Q: The target is a DUF6252 family protein from Pedobacter, possibly a single domain of it: NGEVWLPKGGLLDQKLDLTYDPTYAGGSFGIFANRLLSSEDKMKLSIGLTGVNKTGTYYFNNNGVIYRNSKSDCYYFENRIVSGSLTITKLDLINKFISGTFEFKLEKSGCPIINATQGRFDLKIE

The starting binder is a nanobody: QVQLVESGGGLVQAGGSLRLSCAASGLTFGWFLEGWFRQAPGKEREFVAAIDKRGDTDYADSVKGRFTISRDNSKNTQYLQMNSLKPEDTAVYYCAAQTFSPDGDNGFYLYWGQGTQVTVSS

Where do they meet?

A: On a face of target strands and neighboring loops. Binder CDR2 meets the charged target residues D17, K44 and R68, CDR3 reaches target Y24, F32 and T50, and the framework lies against target Y75 and F77. Numbering is sequential along each chain, with no antibody scheme. All structures and effects here are computed, not measured. Each mutant is compared with the template, the best binder so far.

Q: Binder R54 forms a salt bridge with target D17 and a hydrogen bond to the target Q14 backbone, while binder Q98 rests on target I66. Does R54V+Q98V reduce the predicted affinity?

A: No, it stays about the same, and the template is unchanged. V54 has no steady contact, V98 still meets target I66, and binder F108 gains target G64 and I66. Either the salt bridge matters little or the new packing offsets its loss.

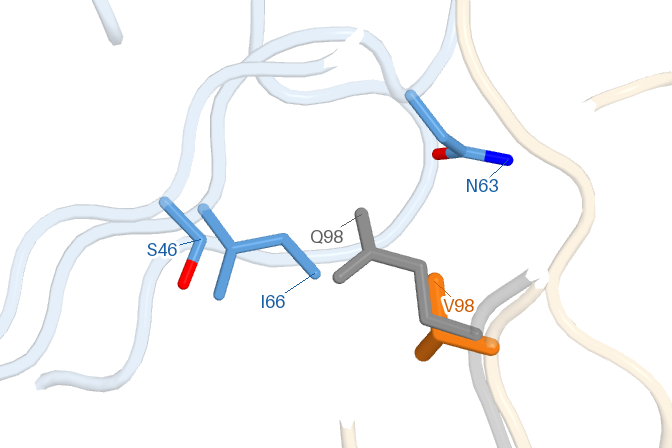
Q98V near target S46, N63 and I66, with the old side chain gray, the new one orange and target residues blue. In every panel, a dashed line is a polar contact in that particular model; a bond that most other predictions lack is treated as absent in the text.

Q: Binder D58 pairs with target R68, which Y59 only grazes, and binder F100 sits against target Y24, S28, F29 and T50. Would D58M+Y59Q+F100M strengthen the modelled grip?

A: No, it weakens it, so the template stays. The mutant has no reliable pose to inspect. Losing a charge pair or a well-surrounded aromatic ring could each hurt, but the effects cannot be separated.

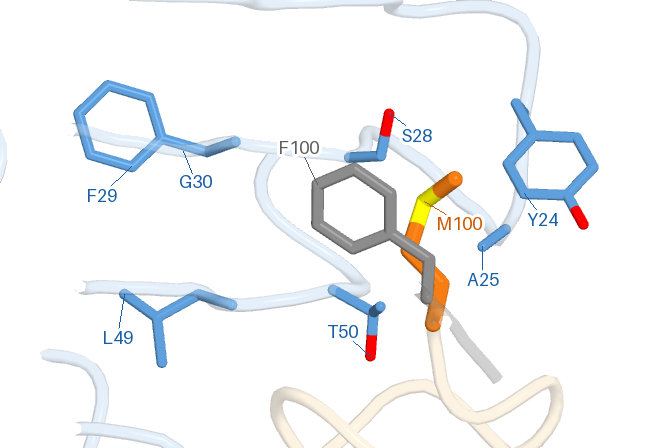
F100M among target Y24, S28, F29 and T50.

Q: Binder D52 forms a salt bridge with target K44, K53 brushes target D17 and T19, and F108 lies on target F32, I47 and G48. Is D52N+K53R+F108L bad news for predicted binding?

A: No, it is good news, and this becomes the template. N52 and R53 both meet target F32, and R53 also lies on target T19. L108 settles against target G48, N63 and G64, with a backbone hydrogen bond to target N61. Binder T57 gains a bond to target K44, while W112 loses one to target E78. Closer packing may outweigh the lost salt bridge, though no single mutation can be credited.

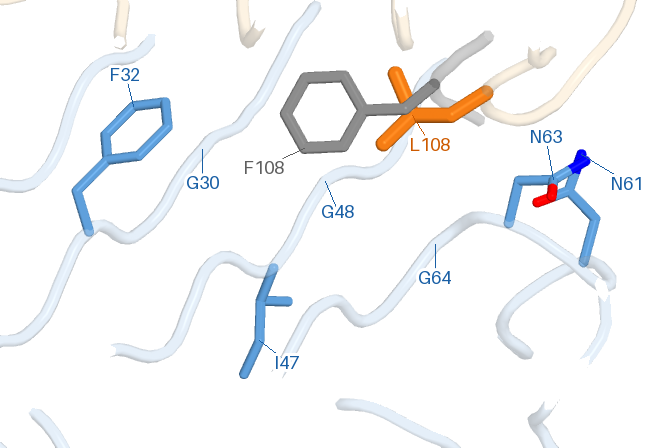
F108L near target F32, G48, N61, N63 and G64.

Q: The backbones of binder G107 and L108 hydrogen-bond to target T50 and N61, respectively. Could G107P+L108P boost predicted binding?

A: No, it likely reduces it sharply, and the mutant is dropped. No dependable pose emerges. Proline lacks an amide hydrogen and restricts the backbone, so two in a row probably disrupt this closely fitted stretch.

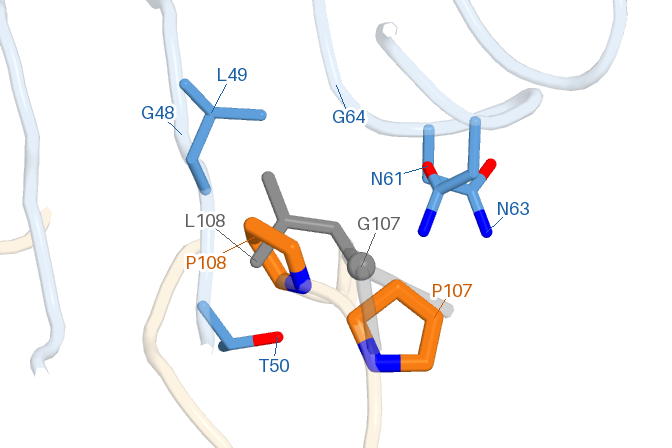
G107P+L108P beside target G48, T50, N61 and N63.

Q: Binder D58 lies against target K44 and R68, forming a salt bridge with the latter. Does D58Q alone reduce the predicted affinity?

A: Yes, greatly, so D58 stays. The pose becomes uncertain. Glutamine is polar but longer and uncharged, which suggests that this basic patch wants a short acidic side chain. That also fits the earlier setback involving D58M.

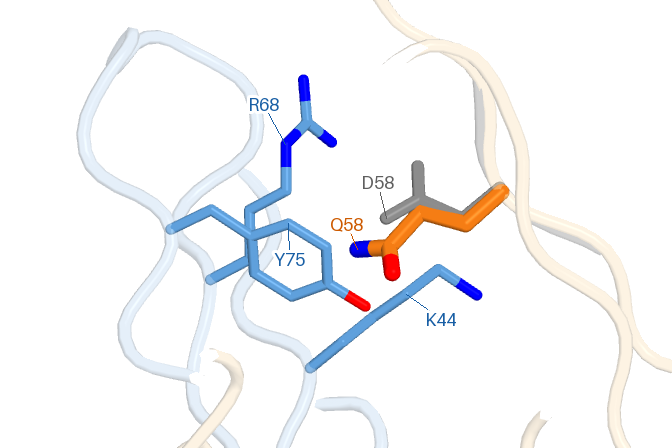
D58Q laid onto the template's pose, near target K44, R68 and Y75.

Q: Binder L33 touches target I66, and binder D56 hydrogen-bonds to target N34. Would L33I+D56S strengthen the modelled grip?

A: No, it stays roughly where it was, and neither mutation is kept. I33 preserves the hydrophobic contact, while S56 loses the bond and merely skims target K44. That bond seems dispensable in this template.

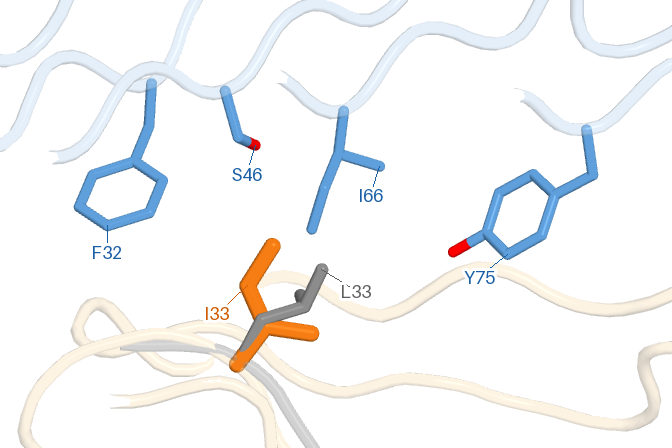
L33I near target F32, S46, I66 and Y75.

Q: Binder N52 and R53 both rest on target F32, and R53 also on target T19. Is N52S+R53Y bad news for predicted binding?

A: Yes, it is, and the template stands. Y53 covers target D17, T19 and F32, but S52 has no lasting contact. Binder Q98 and L108 also lose their bonds to target N63 and N61. Serine may be too small, or tyrosine may miss arginine's charge beside target D17.

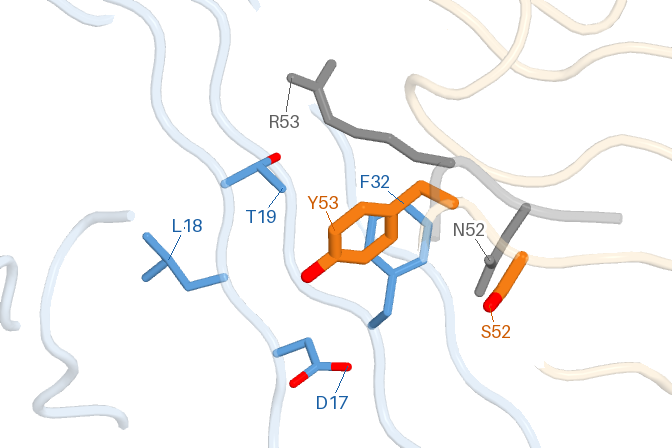
N52S+R53Y beside target D17, L18, T19 and F32.

Q: Binder G104, in CDR3, has no steady contact. Could G104P boost predicted binding?

A: Yes, it likely does, and it joins the template. P104 nestles against target A25 and G26, and its backbone bonds to target T50 and G51. Binder D103 also gains a backbone bond to target T50. Proline probably steadies the loop in a fitting shape while adding a small nonpolar surface.

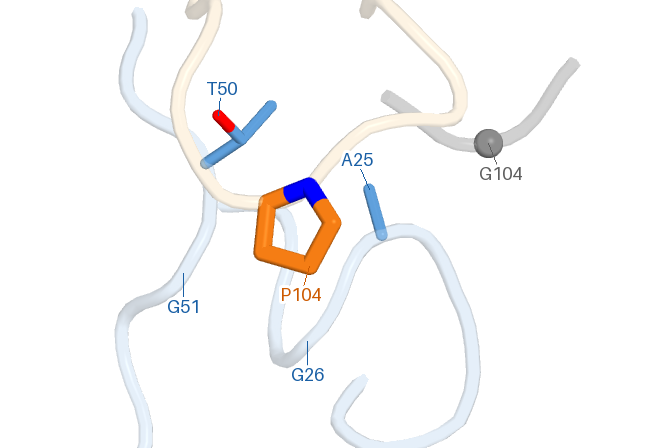
G104P near target A25, G26, T50 and G51, with the old binder laid onto the new pose.

Q: Binder R54 now simply leans on target D17, and the N106 backbone bonds to target N61. Does R54I+N106G reduce the predicted affinity?

A: No, it raises it, and both are carried forward. I54 and G106 keep those same contacts, and binder D56 gains a salt bridge with target K44. Removing a positive charge near D56 or freeing the CDR3 backbone might help, but the contacts do not settle which.

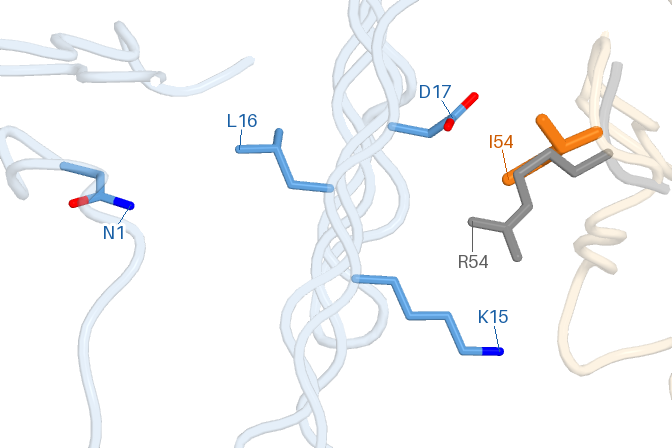
R54I near target K15, L16 and D17.

Q: Binder F32 covers target F32, S46, I47, G48 and I66. Binder F100 fills the patch around target Y24, F29 and L49, and P104 touches target A25, G26, T50 and G51. Would F32L+F100M+P104D strengthen the modelled grip?

A: No, it weakens it greatly, and the template is retained. L32 keeps the old contacts, but M100 loses target F29 and L49, D104 makes no steady contact, and binder R53 slips off target T19 and F32. Undoing the helpful proline is a plausible cause, and losing either aromatic ring may add to it.

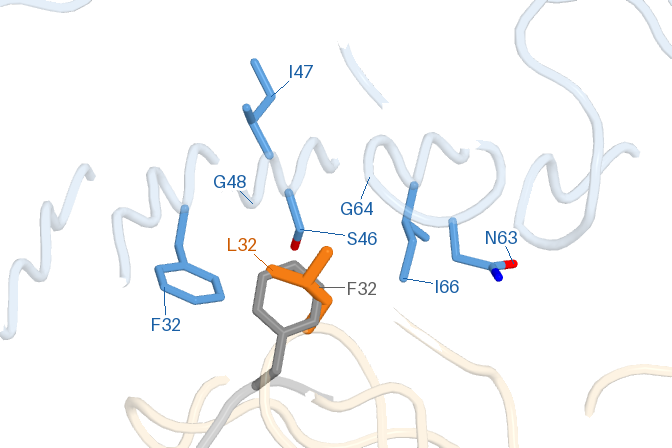
F32L among target F32, S46, I47, G48 and I66.

Q: Binder N52 rests on target F32, and binder D105 hardly reaches target T50. Is N52D+D105G bad news for predicted binding?

A: Yes, so it is set aside. D52 restores the salt bridge to target K44, and G105 makes backbone bonds with target T50. However, binder F32 loses target F32, S46 and I47. The new polar contacts seem not to repay that lost central packing.

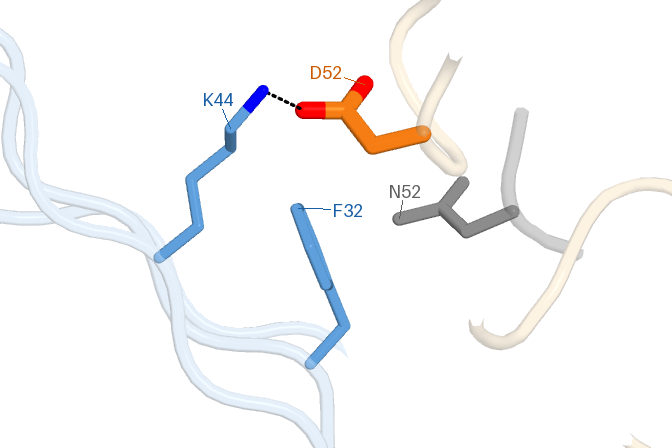
N52D beside target F32 and K44.

Q: With binder N52 still on target F32, and binder A96 touching target F77, could N52T+A96I boost predicted binding?

A: No, it likely stays level, and the template holds. T52 keeps the contact with target F32, but I96, though larger, finds no steady partner. Small packing gains and losses elsewhere may cancel.

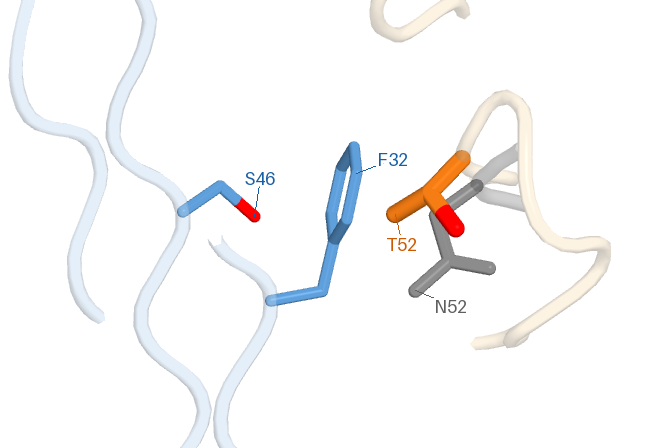
N52T beside target F32 and S46.

Q: Binder Q98 touches target I66 and bonds to the target N63 backbone, while binder Y109 only grazes that asparagine. Does Q98V+Y109W reduce the predicted affinity?

A: No, it raises it, giving a new template. V98 gives up the bond but touches both target I66 and F77, a hydrophobic pair suited to valine. W109 still makes little contact, binder L108 gains target L49, and W112 regains its bond to target E78. Q98V brought no net gain alongside R54V, so the benefit may depend on W109 or on the intervening changes.

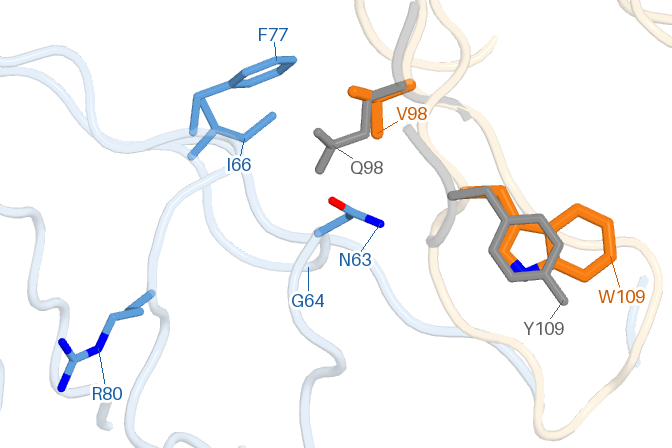
Q98V+Y109W near target N63, I66, F77 and R80.

Q: The binder D103 backbone bonds to target T50, which D105 barely reaches, and binder L110 lies on target F77 and E78. Would D103R+D105G+L110Y strengthen the modelled grip?

A: No, it is about unchanged, and none is kept. R103 retains the bond, G105 adds bonds to target T50, and Y110 extends to target N63 and I66. Binder P104 loses its bonds to target T50 and G51, so the loop appears to trade one attachment for another.

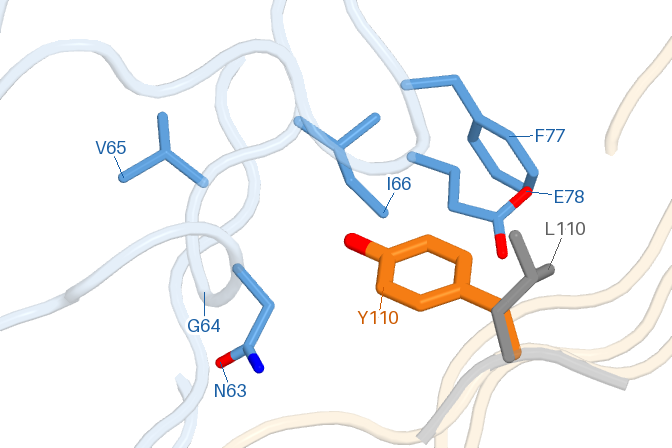
L110Y near target N63, I66, F77 and E78.

Q: Binder S101 skims target Y24, A25 and T50, and the G107 backbone bonds to target T50. Is S101F+G107L bad news for predicted binding?

A: Yes, and the template stays. F101 makes only glancing contact, and L107 meets target N61 but loses the bond to T50. Binder R53 and D61 also lose salt bridges to target D17 and R68. Position 107 may need glycine's small size or flexibility, consistent with the proline mutant, though neither mutant changes it alone.

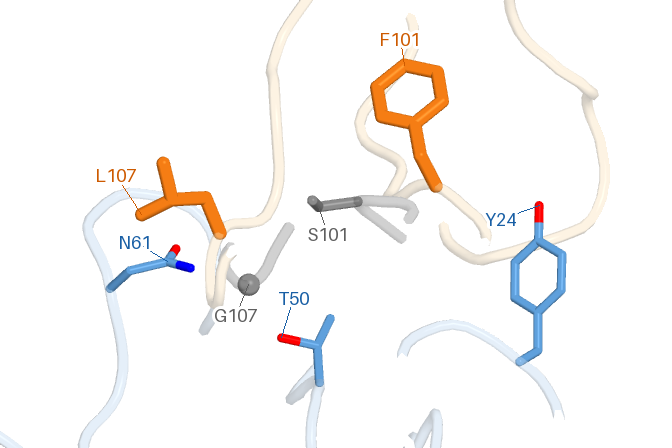
S101F+G107L near target Y24, T50 and N61.

Q: Which design is best overall?

A: The template carrying D52N+K53R+R54I+Q98V+G104P+N106G+F108L+Y109W. It has a confidently modelled interface and is predicted to bind far better than the start: QVQLVESGGGLVQAGGSLRLSCAASGLTFGWFLEGWFRQAPGKEREFVAAINRIGDTDYADSVKGRFTISRDNSKNTQYLQMNSLKPEDTAVYYCAAVTFSPDPDGGLWLYWGQGTQVTVSS

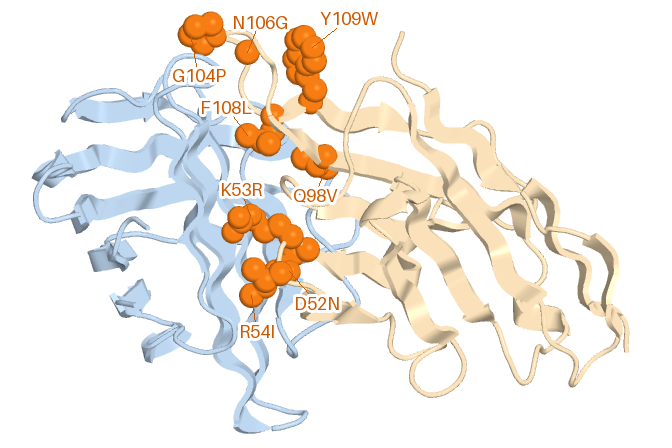
The final complex, with the target pale blue, the binder pale orange and side chains that differ from the start as orange spheres.

Q: What does this target want from a binder?

A: The predictions most clearly favor aspartate at binder 58, facing target K44 and R68, and proline at 104, against target A25 and G26. Those are the positions isolated by single mutations.

With less certainty, they favor phenylalanine at binder 32 and 100 over the target's strands, asparagine or threonine at 52 and arginine at 53 near target F32, and aliphatic side chains at 98 and 108. Glycine at 107 suits the backbone bonding to target T50. Binder F37, F47, L110 and W112 cover the patch of target Y75, F77 and E78, though the three aromatic residues are untested.

They disfavor removing the charge at binder 58, prolines at 107 and 108 together, added bulk at 101 and 107 together, and salt bridges gained at the expense of central packing.